User: The target is a repeat protein of the TIGR04138 family, from Victivallales.

Target sequence: MDQQDVEQKIEELVRRDPRYRHDAYPFVANAVTFTVGRLPKHRHVSALELLHGVRDYAQKEFGVLAQQVLDEWGIHEAADVGSIVYSLIGAELLSASQDDSPEEFEIDFPLIEPESGPPRQPHASLPKID

Starting minibinder: SRRRRIFNFLRRLMRRSMDLSPEEEADLEDFLAEYLAESSEQELEFFQEMLDAEESPSRRRRIRAFVGFLRWLFERWRRRRRQ

This is the structural model for those sequences.
């Protein structure tokens, strides 16, 4: 599948679901690759394993900005990760295991470690959510 | 200075990723100046690290994602100024 086909599929997903920005989709897809890539052998990862991978990948990519970036993309909670995963599967941009279900992402899992970071208001003149 | 080097770096990245009119380029400079003036020390360190990082596929991916985030902020910032 070439790059232009991928972009067209993501544009359709964004059109059909206003909750998430375009960049949310490649982020989650890359988080899956990151999570699988940490395994000694390729295998299916559970929803919880992916959520840990998303948390770690967001920190790796964006550091102190991770919460702001995810918030801007509409990714606020674990269920949002699930929504994006299953949209990607439906668009054939990710593969699924036979036993996967979106309900496995309906859990309380903080996507950003709440520990000891600086206050998250350094851009008070810029809105976070409109 | 560090802030100036970061400003030039981000401006170059944003200009390369967007097809900007001269008016939009002036707006971009105002946006970046405001954004960096309000940035925390930890955020400036993050930007400096990104600027200094050795070229790699991982670095290019991070930059692409980050430029996408800044582009959304810039477009929202512009819309507010036009109101």
């Amino acid at each position: 599948m070439d790059q232009q086909d991928v972009e067209q599929k993501i544009e359709e997903l964004v059109r059909r679901d206003p909750r998430y920005r375009h960049d949310a989709y490649p982020f989650v897809a890359n988080a899956v690759t990151f999570t699988v890539g940490r395994l000694p052998k390729h295998r299916h990862v559970s929803a919880l394993e992916l959520l840990h991978g998303v948390r770690d990948y967001a920190q790796k990519e964006f550091g102190v900005l991770a919460q702001q970036v995810l918030d801007e993309w509409g990714i606020h909670e674990a269920a949002d990760v699930g929504s994006i995963v299953y949209s990607l599967i439906g668009a054939e941009l990710l593969s699924a295991s036979q036993d996967d279900s979106p309900e496995e992402f309906e859990i309380d899992f903080p996507l950003i470690e709440p520990e000891s970071g600086p206050p998250r208001q350094p851009h008070a003149s810029l809105p976070k959510i409109d | 200075s560090r802030r100036r080097r970061i400003f030039n770096f981000l401006r170059r990245l944003m200009r390369r990723s967007m097809d900007l009119s001269p008016e939009e380029e002036a707006d971009l400079e105002d946006f970046l100046a405001e954004y960096l003036a309000e940035s925390s020390e930890q955020e400036l360190e993050f930007f400096q690290e990104m600027l200094d990082a050795e070229e790699s596929p991982s670095r290019r991916r991070r930059i692409r994602a980050f430029v996408g985030f800044l582009r959304w902020l810039f477009e929202r910032w512009r819309r507010r100024r036009r109101q």

All structures and binding outcomes here are predicted rather than measured.

How does a variant with the binder mutations Y35F, R61E, R62K and R71H fare?

Expert: Binder Tyr35 touches target Leu126, while Arg71 has no steady partner. Binder Arg61 hydrogen-bonds to target Tyr57 near Lys60, and binder Arg62 rests on target Glu61, hydrogen-bonding to its backbone. The combination is predicted to be severely damaging, and no reliable pose emerges. Lost hydrogen bonds may contribute, but the four effects are entangled.

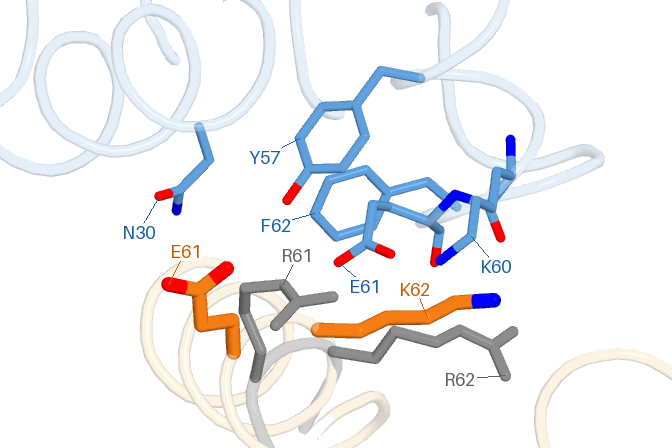
R61E and R62K overlaid on the starting pose near target Tyr57, Lys60 and Glu61, with old side chains gray, new ones orange and target residues blue. Dashes in these pictures mark polar contacts in a single prediction; only those that persist from model to model count as bonds in the text.

User: What about R62E alone?

Expert: Replacing the arginine that holds target Glu61 with glutamate is strongly disfavored by the calculation. The binder cannot be placed with confidence, plausibly because the new side chain cannot donate the hydrogen bond and brings negative charge beside an acidic residue.

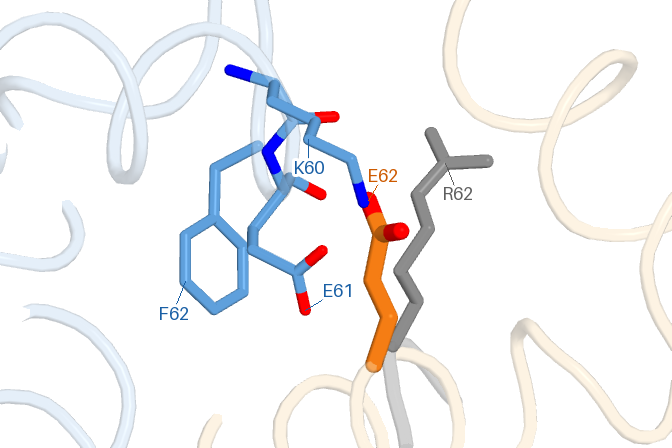
R62E overlaid on the starting pose, with target Lys60, Glu61 and Phe62.

User: And R62K?

Expert: This keeps a positive charge where arginine meets target Glu61, yet it is predicted to impair binding, though less than glutamate. The pose is uncertain, suggesting that arginine's reach and its several hydrogen-bond donors matter beyond charge.

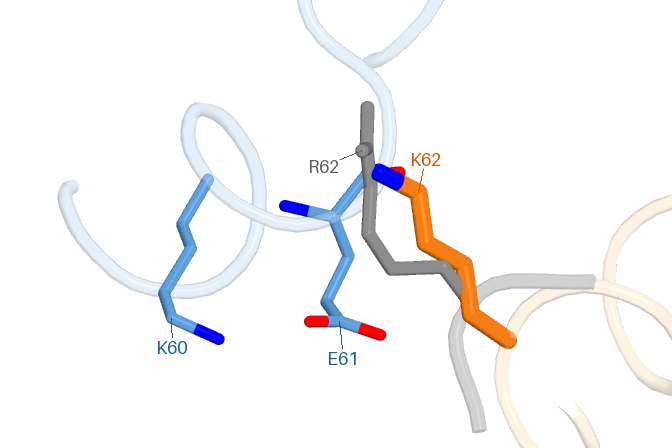
R62K beside target Lys60 and Glu61.

User: What does R62N do?

Expert: With a neutral amide replacing the same arginine at target Glu61, the variant is expected to be a weaker binder. Again there is no dependable pose. Asparagine can donate hydrogen bonds, but it is probably too short here.

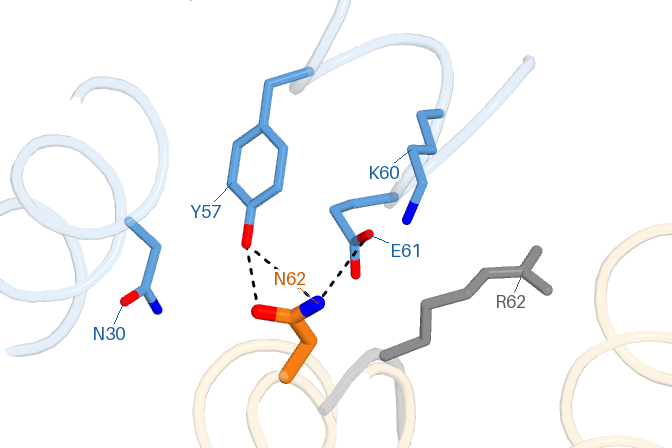
R62N with target Asn30, Tyr57, Lys60 and Glu61.

User: How about A65V, also in helix 4?

Expert: Binder Ala65 sits against target Phe62, and valine is disfavored by the calculation. It reaches target Trp73 as well as Phe62, so lost contacts are not the explanation. Its branched side chain may crowd the site or suit the helix less well.

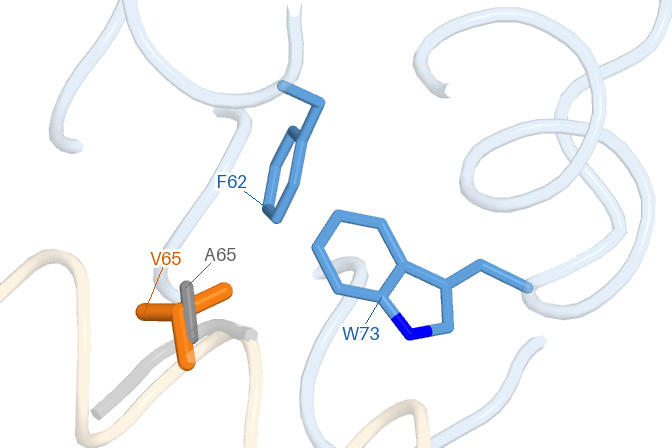
A65V beside target Phe62 and Trp73.

User: What happens with L13A in helix 1?

Expert: Binder Leu13 has no lasting contact with the target. The mutation is predicted to be advantageous, and this variant replaces the starting design as the incumbent. Ala13 has no partner either, but binder Glu38 now touches target Ala124, and binder Phe46 reaches target Gly63. The effect is presumably indirect, perhaps through how the helices settle together.

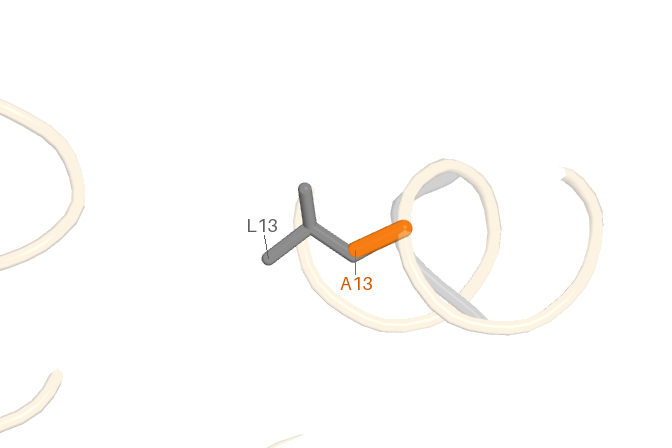
L13A, with no target residue near enough to show.

User: What if S40N, Q42Y, E43M and R76A are added?

Expert: Binder Ser40, in a loop, has no steady partner, and Gln42 grazes target Val64. Binder Glu43 touches target Leu65 and hydrogen-bonds to Gln68 and His123. Binder Arg76 forms a salt bridge with target Glu72, touches Pro127 and lies near Arg21. The set is predicted to impair binding greatly, leaving no credible pose. Removing polar links from both helices 3 and 4 is a possible cause.

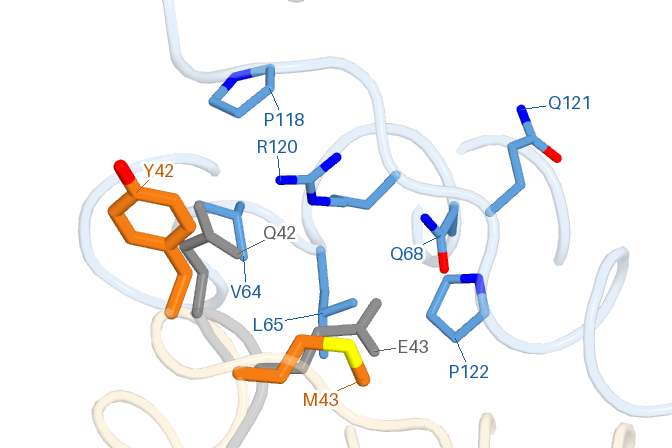
E43M and Q42Y near target Val64, Leu65 and Gln68.

User: And G68Y in helix 4?

Expert: Binder Gly68 only brushes target Asp23. Tyrosine is predicted to be highly damaging. The complex becomes uncertain, possibly because a large ring lacks room where the helix passes the target.

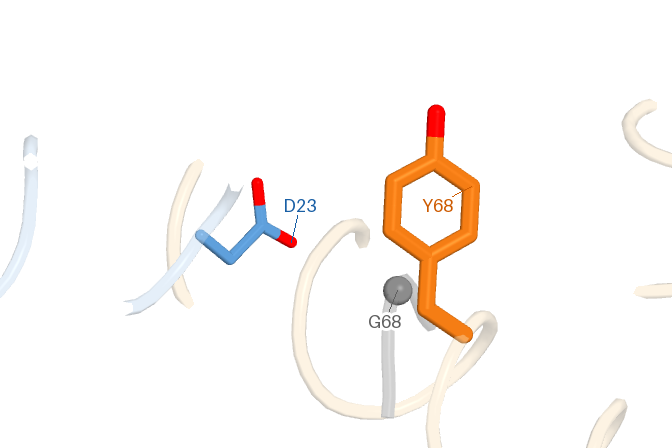
G68Y beside target Asp23.

User: What about R80Q, near that helix's end?

Expert: Binder Arg80 leans on target Pro127. The variant is expected to be a weaker binder. Glutamine hardly reaches the proline, and distant binder Arg61 loses its hydrogen bond to target Tyr57 and its salt bridge to Glu61. The longer side chain may help seat the whole helix.

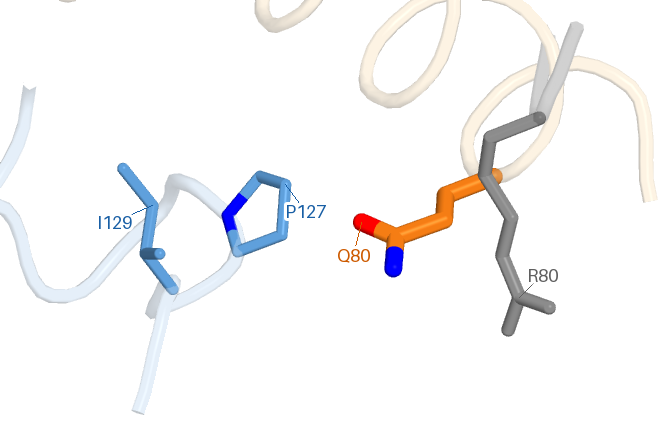
R80Q with target Pro127 and Ile129.

User: How does F46V in helix 3 do?

Expert: Binder Phe46 covers target Phe62, Gly63 and Leu65. Valine is predicted to improve binding greatly and joins L13A in the incumbent. It still touches target Phe62 and Leu65, while binder Tyr35 and Glu38 lose hydrogen bonds to target His123 and Ala124. A compact hydrophobic group may fit this patch more easily, though the contacts alone do not explain the gain.

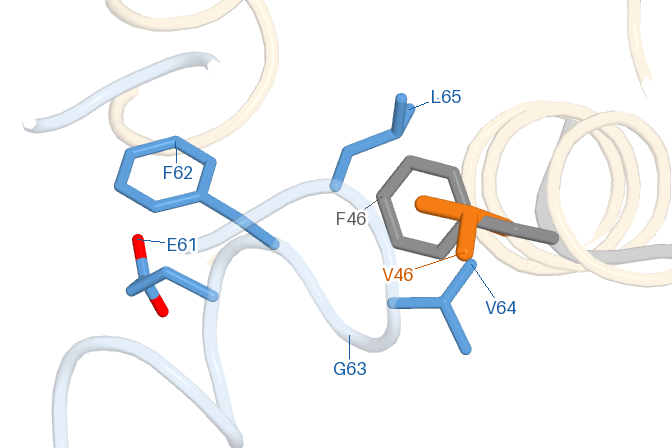
F46V near target Phe62, Gly63 and Leu65.

User: And F66Q in helix 4?

Expert: Binder Phe66 also lies against target Phe62 and Leu65. Glutamine is heavily disfavored by the calculation, with no trustworthy pose. A polar amide is probably a poor substitute for a ring on this greasy surface.

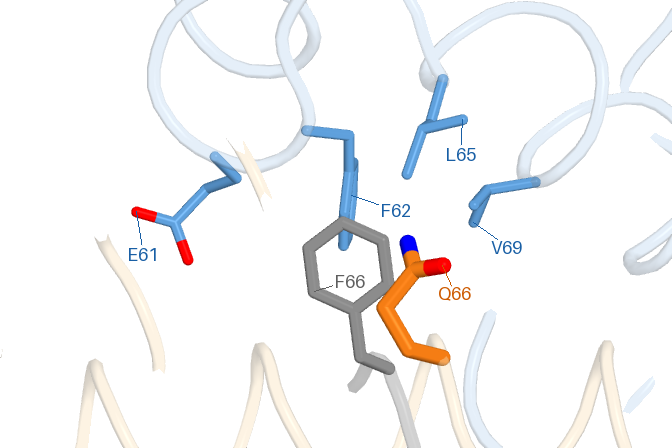
F66Q near target Phe62, Leu65 and Val69.

User: What comes of E34A, S39K, E43D and A65F together?

Expert: Binder Glu34 lies near target Asp130, and binder Ser39 skims target His123. Binder Glu43 touches target Val64 and Leu65 and hydrogen-bonds to Gln68 and His123, while binder Ala65 meets target Phe62 and Trp73. This variant is expected to be a far weaker binder, and its placement is unresolved. Phenylalanine may be too bulky, as the valine result hints, and aspartate too short, but neither is isolated.

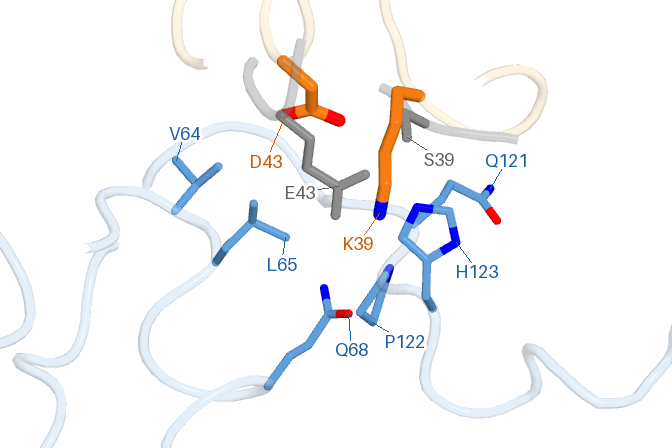
E43D and S39K overlaid on the incumbent's pose near target Leu65, Gln68 and His123.

User: What about E24Q, E45D, W72L and L73R?

Expert: Binder Glu24 and Glu45 lack steady partners. In helix 4, binder Trp72 rests on target Arg21 and Glu72, and binder Leu73 grazes target Glu72 and Leu126. The set is strongly favored by the calculation, so all four enter the incumbent. Leu72 keeps tryptophan's partners, and Arg73 presses against target Glu72, forming a salt bridge. The pose shifts, shedding contacts with target His123 and Leu126 and bringing binder Arg61 near target Lys60. The new charge pair is a plausible contributor, though no single mutation can take the credit.

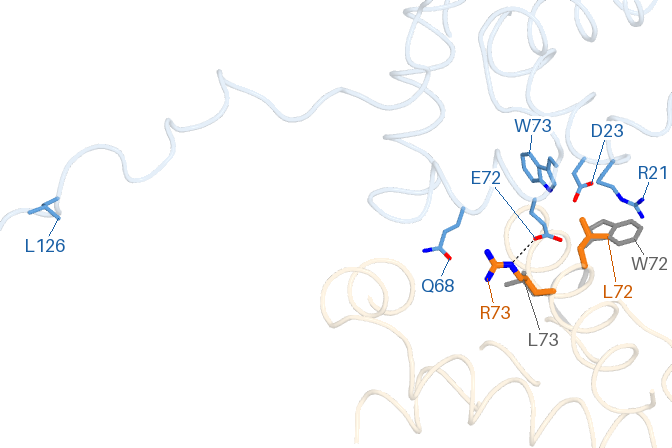
W72L and L73R near target Arg21, Glu72 and Leu126.

User: How do F47W, F66M, F69Y and L72K fare?

Expert: Binder Phe47 touches target Leu65, and binder Phe66 meets target Phe62 and Leu65. Binder Phe69 spans target Gln68, Val69 and Glu72, while binder Leu72 adjoins target Arg21 and Glu72. The combination is predicted to be very damaging. Most of that packing survives, but Lys72 puts positive charge near target Arg21, binder Arg61 loses its bond to target Tyr57, and binder Arg73 stops packing against target Glu72. Repulsion and altered shape may both contribute.

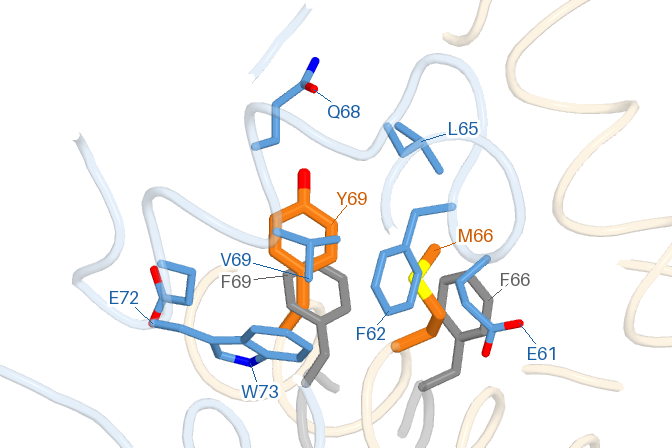
F69Y and F66M near target Phe62, Leu65, Val69 and Glu72.

User: And F69L by itself?

Expert: Removing the ring that spans target Gln68, Val69 and Glu72 is predicted to impair binding sharply. Leucine misses target Val69 and the pose shifts. Contacts appear with target Asp23, Glu61 and Phe62, but binder Leu72 and Arg73 lose packing against target Arg21 and Glu72, respectively. The broad ring probably holds helix 4 in position.

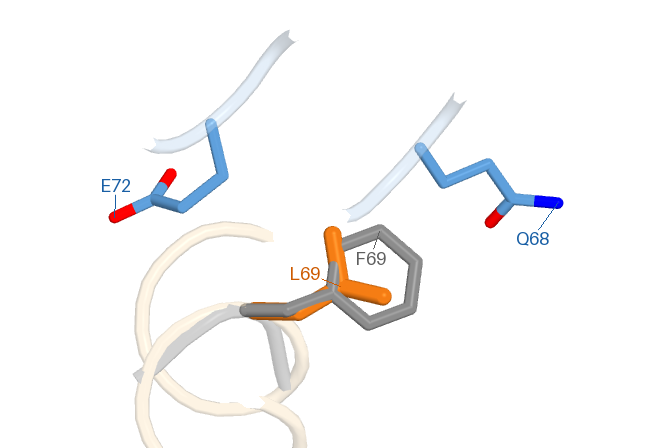
F69L near target Gln68 and Glu72, with the old binder overlaid on the new pose.

User: What happens with E43D, S58D, F69W and R73W?

Expert: Binder Glu43 touches target Leu65 and hydrogen-bonds to Gln68, and binder Ser58 brushes target Lys60 and Glu61. Phe69 covers the patch around target Val69, and binder Arg73 pairs with target Glu72. The variant is expected to be a much weaker binder, without a convincing pose. Bulky tryptophans and disrupted polar links are possible causes.

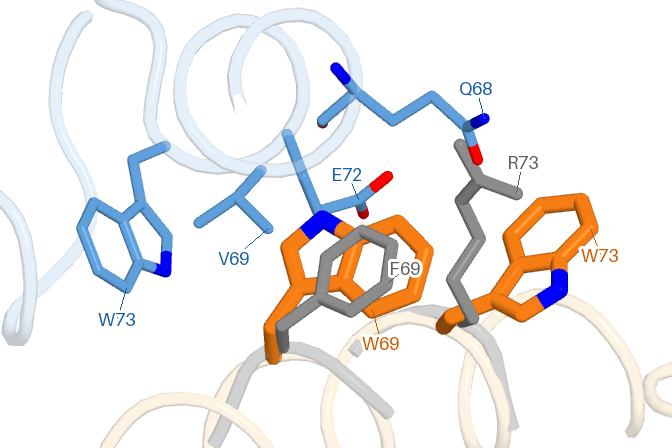
F69W and R73W overlaid on the incumbent's pose near target Gln68, Val69, Glu72 and Trp73.

User: And F47K, R62Y, G68A and F69Y?

Expert: Binder Phe47, Arg62, Gly68 and Phe69 respectively touch target Leu65, bond to Glu61, graze Asp23 and cover the Val69 patch. These mutations are strongly disfavored by the calculation, and the docking is uncertain. Losing Arg62 fits the earlier results, and lysine probably suits the hydrophobic surface poorly.

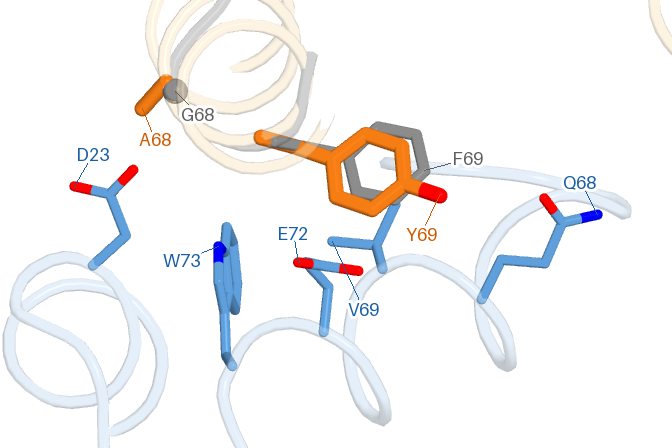
F69Y and G68A overlaid on the incumbent's pose near target Asp23, Gln68, Val69 and Glu72.

User: Which design is best overall?

Expert: The incumbent with L13A, E24Q, E45D, F46V, W72L and L73R is expected to be a far stronger binder than the start.

Final sequence: SRRRRIFNFLRRAMRRSMDLSPEQEADLEDFLAEYLAESSEQELDVFQEMLDAEESPSRRRRIRAFVGFLRLRFERWRRRRRQ

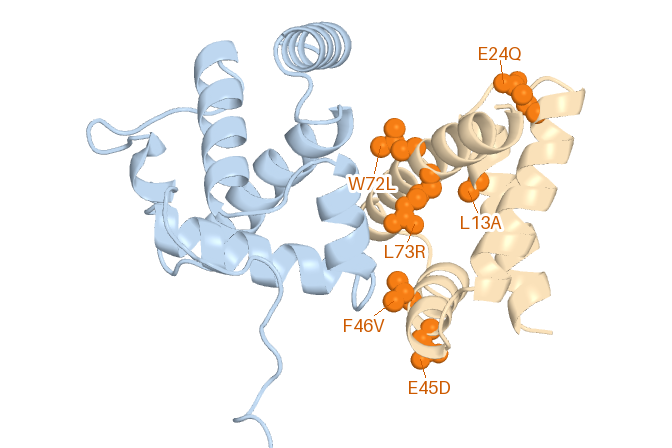
The final complex, with the target pale blue, the binder pale orange and mutated side chains as orange spheres.

User: What does this target want from a binder?

Expert: The predictions favor closely fitted hydrophobic side chains on helices 3 and 4, covering target Phe62, Leu65, Val69 and Trp73. On the binder, that means phenylalanine at 66 and 69, compact valine at 46 and alanine at 65. Phe47 also contributes packing, though it is never changed alone.

Around this patch, they favor long polar side chains. Binder Arg62 bonds to the backbone of target Glu61 and outperforms each single replacement. With support only from contacts and combined mutations, binder Glu43 pairs with target Gln68, binder Arg61 with target Tyr57 and Glu61, and binder Arg73 and Arg76 with target Glu72. Farther out, binder Ala13 and Arg80 are preferred.

The predictions argue against bulkier residues at binder positions 65 and 68, a polar amide at 66, trading the ring at 69 for leucine, and treating lysine as equivalent to arginine at 62.